User: The target is a bacterial protein-tyrosine-phosphatase.

Target sequence: MRVLFVCLGNICRSPTAEGVFRRLLDERGLAHRVGVDSCGIGPWHVGKAADPRAREAAARRGIDLSALRARQLDVDDFDCFDLLLAMDHDNLAAIEARRPPQSQVPARLFLEYAGYPDRAVPDPYYGGDRGFDKVLDLVEAASLGLLEEVETRLESES

Starting binder: QHHRSREELIEFMIDALFRIAFLMPLLRRMRDGNERRREAIIERIEELMEIFQELREEFEEQQ

Backbone model:
Amino acid sequence: MRVLFVCLGNICRSPTAEGVFRRLLDERGLAHRVGVDSCGIGPWHVGKAADPRAREAAARRGIDLSALRARQLDVDDFDCFDLLLAMDHDNLAAIEARRPPQSQVPARLFLEYAGYPDRAVPDPYYGGDRGFDKVLDLVEAASLGLLEEVETRLESES
Amino acid sequence: QHHRSREELIEFMIDALFRIAFLMPLLRRMRDGNERRREAIIERIEELMEIFQELREEFEEQQ
């Protein structure tokens, strides 16, 4: 099973979600059964490391984002992943605009897994440092809900 | 409180413009689509325009 986190630039929100979810998978011994990646809708950060503010906030919680590099959503992602998770409604609209006609991979808002089916992870890029801790709080909550879904799915497949 | 450098302000302004330019084509594709989603994109563009104006004012104050 493979999960792709999608935001606009792939330097703040989606790398944070990738790092948090990978940490949870490692703690549950599931990292060899579940793949995780992230990407951005826009091209202008491709190749860049995660935002220093995002890296610092994640590091304070024991999550290392330093190896992650921004990449753009590719048409092959619709074939390589089992679930695409948008950080906000703009990201979701952009995913659907790029979907090949034959693709049926589900794309959903990430915070649906925290019990908020219509809420977005706020974009911290233009704000102060507290925005990055808020992102982490929301991402951690949604990642726990996602982990429960993934565990249920893996059990039904065995 | 943090103080944003001139380089940071320029980067943020450029990024806001890129986001607006990226969202505009989605509206054209969605004119016959979901009205609620289309409205959310318009609101997002308006928010980005406000952010851009605030960033520009801060940049000009540092002259």

Every structure and outcome here is computed, with no experimental confirmation. Does R19V weaken or strengthen the binder's grip?

Model: It weakens the predicted grip. A long, positive side chain in the binder's helix 1 becomes short and nonpolar, but neither version is placed reliably on the target, so contacts cannot explain the loss.

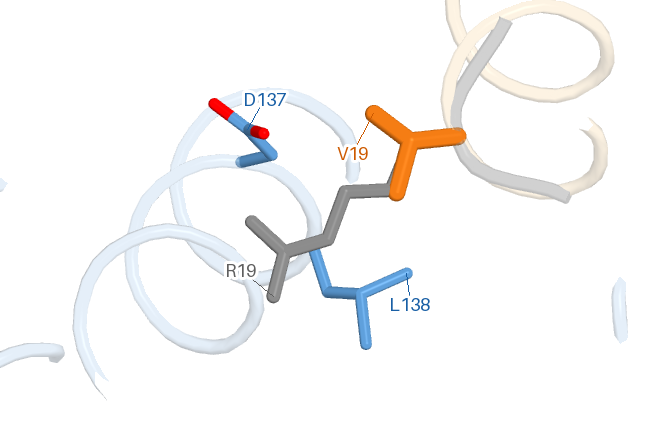
R19V near target Asp137 and Leu138, with the old binder laid onto the new pose, the old side chain gray, the new one orange and target residues blue. Each close-up shows one of several predicted models, with close polar atoms joined by dashes; a bond that most other predictions lack is treated as absent in the text.

User: Categorise D15I+R36A+I51Y: affinity-enhancing, affinity-reducing or affinity-neutral.

Model: Affinity-reducing, by prediction. Each helix loses a charge and helix 2 gains an aromatic ring. With no dependable pose, the cause stays unclear.

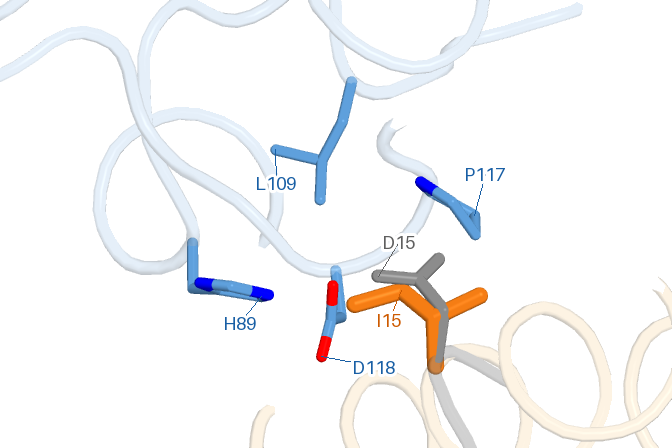
D15I near target His89, Leu109, Pro117 and Asp118, with the old binder laid onto the new pose.

User: Does D15L reduce affinity?

Model: Yes, it reduces predicted affinity. The placement is still uncertain, but this lone mutation suggests that binder position 15 prefers aspartate to a hydrophobic side chain of similar size.

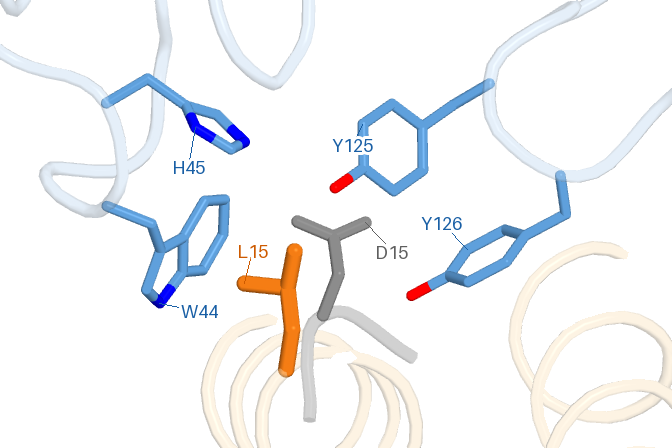
D15L beside target Trp44, His45, Tyr125 and Tyr126.

User: How does R4Y+F18Y+R37M bind compared with the starting design?

Model: About equally well, as modelled. The mutations fall in a loop, helix 1 and helix 2 respectively, and the binder still finds no definite site.

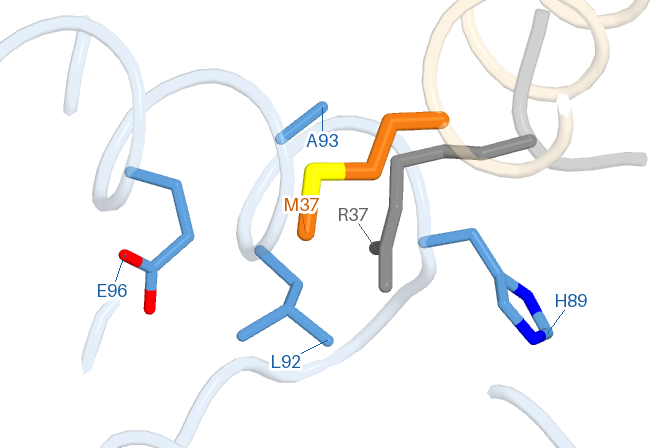
R37M near target His89, Leu92, Ala93 and Glu96.

User: Does L55V loosen or tighten the grip?

Model: It loosens the predicted grip, so the starting sequence remains the working design. Valine is shorter and less suited to helices than leucine, which may matter in helix 2, though there are no trustworthy contacts to consult.

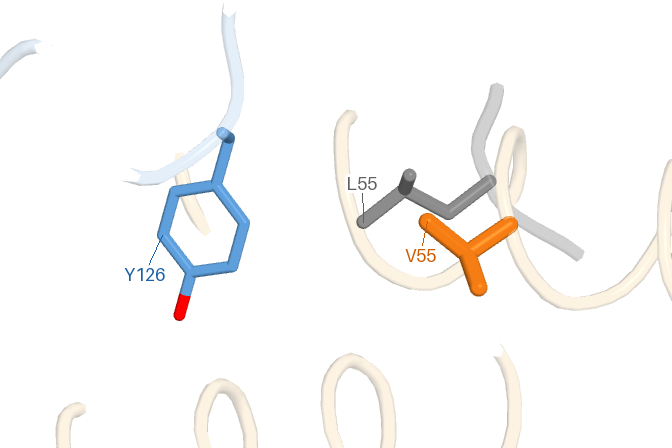
L55V near target Tyr126.

User: How would you categorise R4F+L23Y+R29E?

Model: Strongly affinity-enhancing in the prediction, and it becomes the working design. The previously unsettled binder now has a well-defined pose. Its Tyr23, in helix 1, rests against target Asp90 and hydrogen-bonds to it, something a leucine side chain cannot do. Binder Phe4 grazes target Arg53 and Gly127, while binder Glu29 has no lasting partner. Tyr23 is a plausible contributor, but the three mutations arrive together and none can claim the gain.

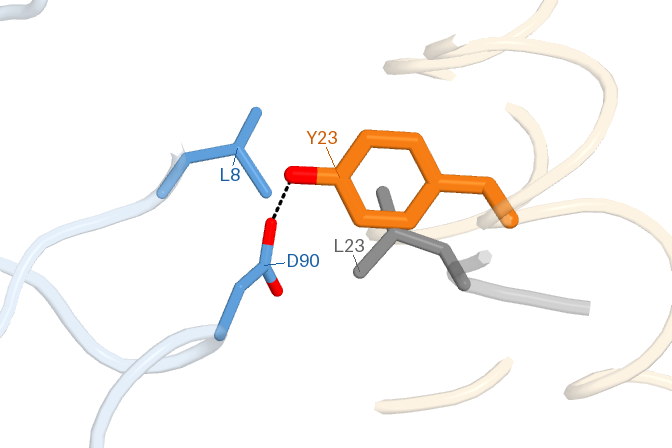
L23Y beside target Leu8 and Asp90.

User: Does F18Y lower affinity?

Model: No, predicted affinity stays about level, and the mutation is not kept. Either ring lies against target Trp44 from helix 1, so the added hydroxyl seems to offer nothing.

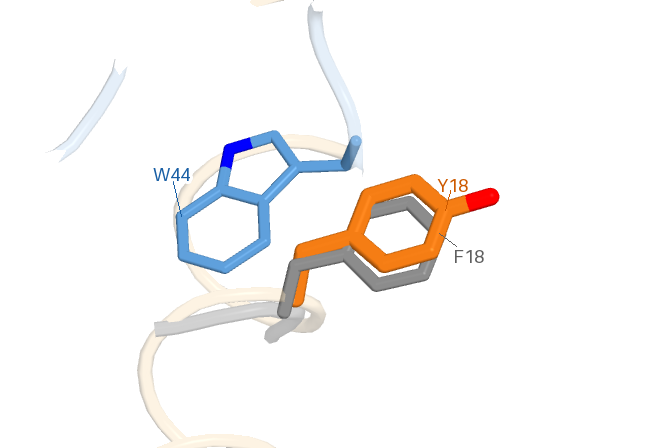
F18Y beside target Trp44.

User: Describe how D15S+L48V+I51V binds compared with the working design.

Model: It is predicted to bind far more weakly, and the pose becomes uncertain. Binder Asp15 ordinarily hydrogen-bonds to target Trp44, His45 and Tyr126 and leans on Tyr125. From helix 2, binder Ile51 presses against target Tyr126, which binder Leu48 just brushes. Three smaller side chains probably leave these target loops poorly held, though the blame cannot be divided.

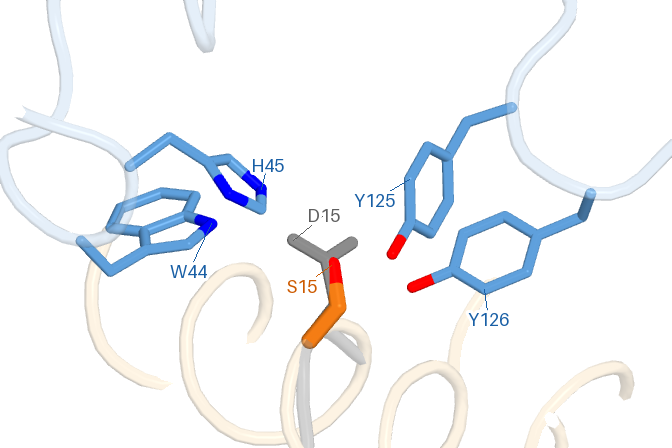
D15S near target Trp44, His45, Tyr125 and Tyr126, with the mutant laid onto the earlier pose.

User: Does I41H weaken or strengthen the grip?

Model: Neither, the computed grip is essentially unchanged, so the binder keeps Ile41. That helix 2 residue has no steady partner, and histidine only skims target Asp90. Binder Asp15 loses its hydrogen bond to target Tyr126, which suggests that this bond is dispensable.

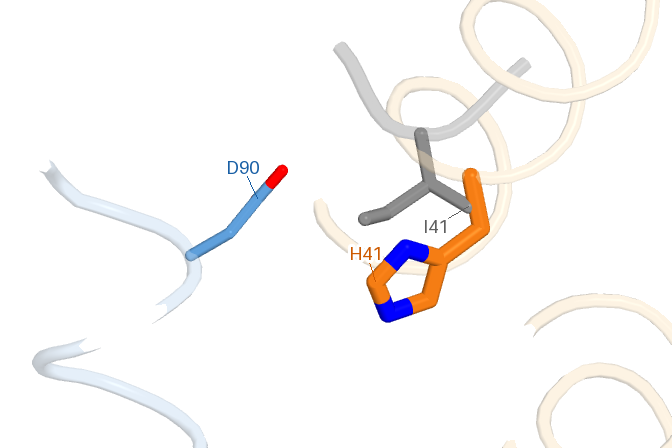
I41H near target Asp90.

User: Is R19H+Y23M+L48M affinity-enhancing, reducing or neutral?

Model: Affinity-reducing, as modelled. Binder Arg19 forms a salt bridge with target Asp123 and lies against Leu8, Trp44 and Tyr126; histidine keeps only the Leu8 contact. Binder Met23 still touches target Asp90, without tyrosine's hydrogen bond. Binder Met48 sits more fully against target Tyr126, but binder Phe12 loses its backbone hydrogen bond to that residue and Leu55 loses its packing there. The losses apparently outweigh the new packing, though no single mutation is isolated.

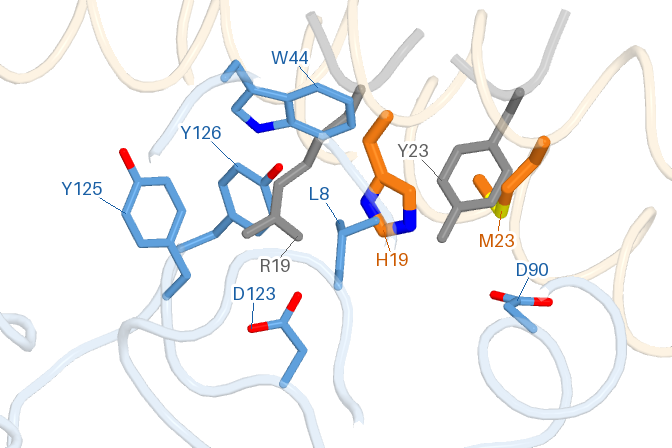
R19H+Y23M among target Leu8, Trp44, Asp90, Asp123, Tyr125 and Tyr126.

User: Does R37E reduce affinity?

Model: No, expected affinity is about the same, and the working design stands. Reversing this helix 2 charge removes a salt bridge to target Asp90, and glutamate finds no replacement partner, so the bridge appears to contribute little.

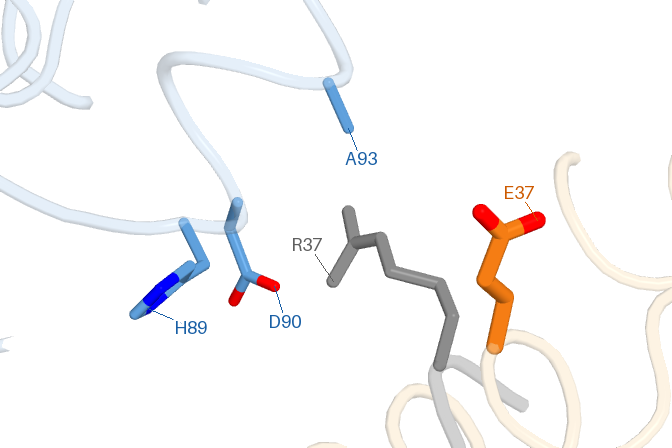
R37E near target His89, Asp90 and Ala93.

User: How does the A16L mutant bind relative to the working design?

Model: Far more weakly, by prediction. Binder Ala16, in helix 1, makes a backbone hydrogen bond to target Tyr126, and leucine trades it for packing against that residue. Binder Phe12 loses its own backbone bond to target Tyr126, binder Leu55 loses its packing there, and binder Tyr23 no longer hydrogen-bonds to target Asp90. Gains such as a hydrogen bond from binder Arg19 to target Tyr126 do not make up for this. The bulkier side chain probably crowds a spot where the helix needs to sit close.

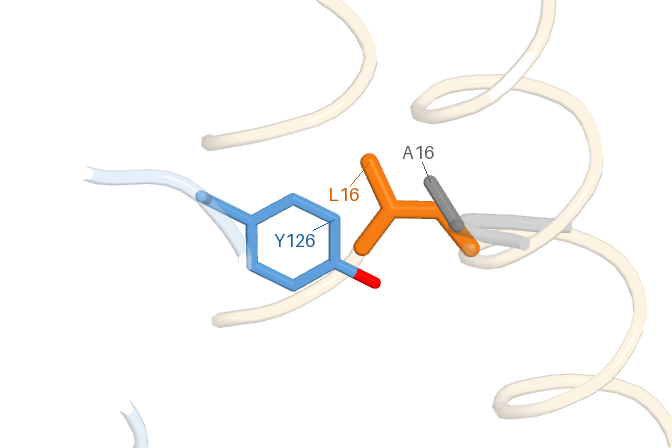
A16L beside target Tyr126.

User: Is the grip weaker or stronger with P25A?

Model: Stronger in the prediction, and P25A is carried forward. Neither residue makes steady contact with the target, but proline disrupts helical hydrogen bonding, so alanine may let helix 1 sit better. Consistent with that, binder Leu26 now meets target Ala94, binder Glu29 forms a salt bridge with target Arg98, and binder Arg37 reaches target Ala93.

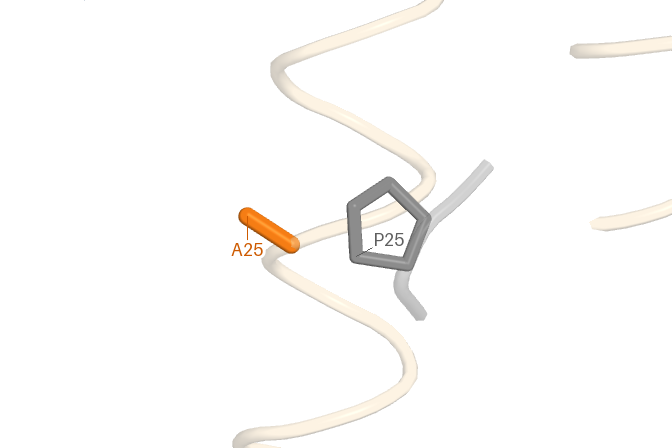
P25A, with no target residue close enough to be drawn.

User: Categorise the effect of F22V on affinity.

Model: Affinity-enhancing, as computed, and F22V joins the working design. In helix 1, phenylalanine contacts target Leu8, Ile41, Gly42 and Trp44, whereas valine keeps just Gly42 and Trp44. However, binder Tyr23 now reaches target Leu8, and binder Asp15 settles against target Trp44 while giving up its hydrogen bond to Tyr126. The smaller side chain may leave its neighbours room to fit.

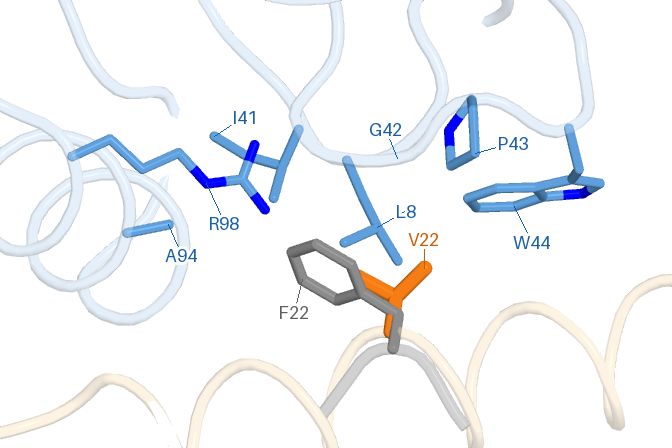
F22V near target Leu8, Ile41, Gly42, Pro43 and Trp44.

User: Does R56K cost affinity?

Model: No, predicted affinity stays much as it is, and the mutation is not adopted. The swap preserves the charge at a helix 2 position where neither side chain engages the target.

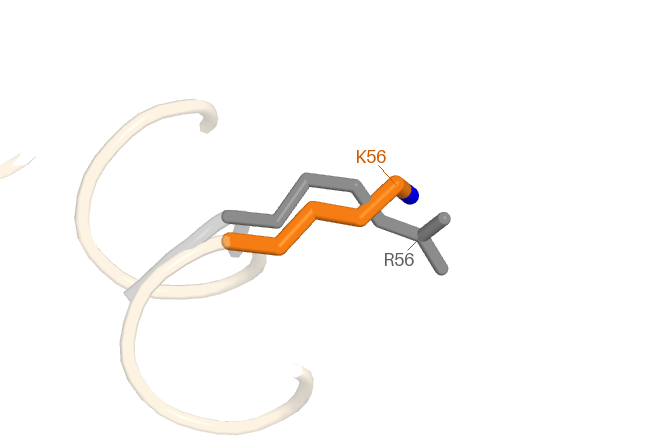
R56K, with no target residue near enough to show.

User: Describe how R19I+E29Q+R44K binds compared with the working design.

Model: Far more weakly, as modelled, and the binder no longer has a reliable placement. In the working design, binder Arg19, Glu29 and Arg44 form salt bridges with target Asp123, Arg98 and Asp90 respectively. The mutant removes the first two charges and reshapes the third. Losing Arg19 is a reasonable suspect, since every mutant replacing it fares worse, but the other mutations may contribute.

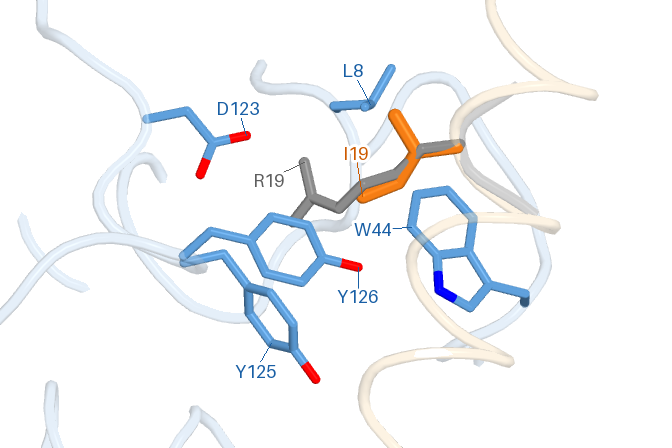
R19I near target Leu8, Trp44, Asp123, Tyr125 and Tyr126, with the mutant laid onto the earlier pose.

User: Does F12Q weaken or strengthen the hold on the target?

Model: It greatly weakens the predicted hold. Binder Phe12, in helix 1, nestles against target Arg53, Tyr125 and Tyr126, with a backbone hydrogen bond to Tyr126. Glutamine still touches both tyrosines but loses that bond and the Arg53 contact. Binder Arg19 also leaves target Tyr125 and comes near the like charge of target Arg13. New hydrogen bonds from binder Asp15 and Arg19 to target Tyr126 do not compensate, suggesting that the phenyl ring helps seat this stretch of helix.

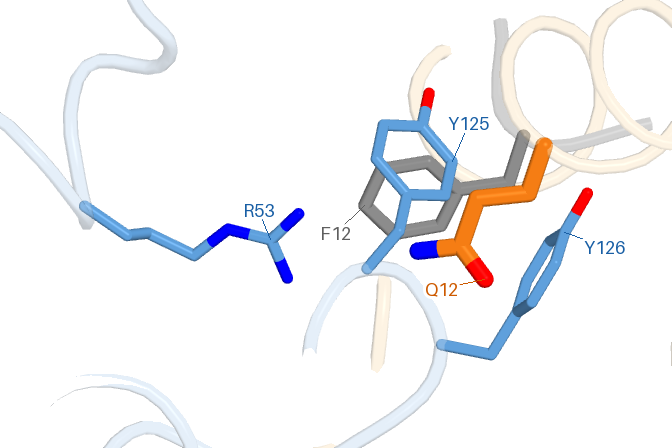
F12Q beside target Arg53, Tyr125 and Tyr126.

User: Which affinity category does F18Q fall into?

Model: Affinity-neutral, by prediction, and binder Phe18 stays. Glutamine lies against target Trp44 as phenylalanine and tyrosine do, so this contact does not seem to need a ring.

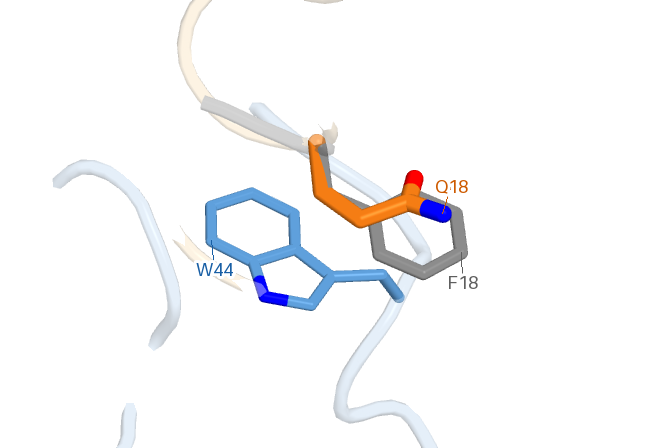
F18Q beside target Trp44.

User: Does I51H reduce affinity?

Model: Yes, predicted affinity falls sharply. Binder Ile51 supports target Tyr126 from helix 2, and with histidine no dependable pose remains. A flat, polar ring is probably a poor substitute for that branched, nonpolar surface.

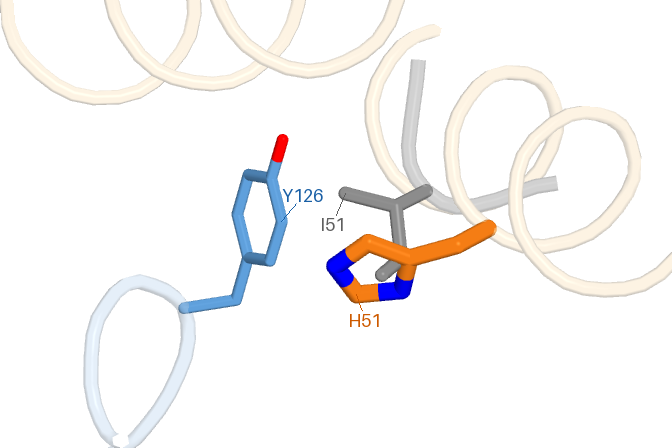
I51H near target Tyr126.

User: Which design is best overall?

Model: The predictions rank R4F+F22V+L23Y+P25A+R29E best, far above the start and with a confidently modelled interface.

Final sequence: QHHFSREELIEFMIDALFRIAVYMALLREMRDGNERRREAIIERIEELMEIFQELREEFEEQQ

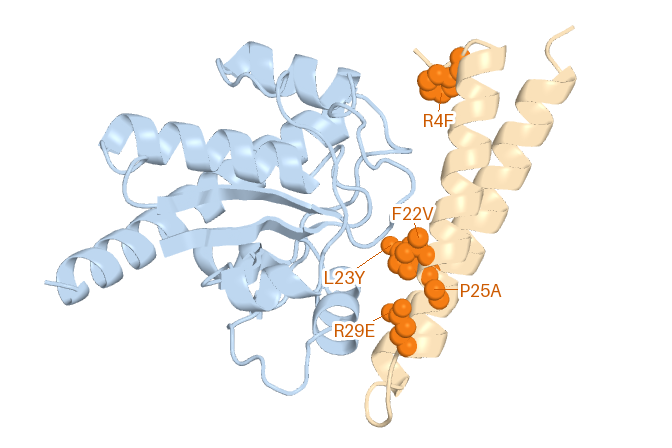
The whole final complex, with the target pale blue, the binder pale orange and side chains that differ from the start as orange spheres.

User: What does this target want from a binder?

Model: The predictions favor a helix laid across the target's aromatic loop residues Trp44, Tyr125 and Tyr126. On the binder, that means an aromatic Phe12 against the tyrosines, Asp15 hydrogen-bonding to target Trp44 and His45, a small Ala16 close to target Tyr126, and a long, positive Arg19 reaching target Asp123. From helix 2, nonpolar Ile51 and Leu55 back up target Tyr126.

Farther along helix 1, they favor a compact Val22 and a helix-friendly Ala25. Binder Tyr23 rests on target Leu8 and Asp90, and binder Glu29 and Arg44 pair with target Arg98 and Asp90, although none of these three is tested alone. Binder positions 18, 37, 41 and 56 tolerate the substitutions tried.

The predictions argue against replacing Asp15 or Arg19, polar side chains at 12 or 51, bulk at 16 or 22, proline at 25 and a shorter side chain at 55.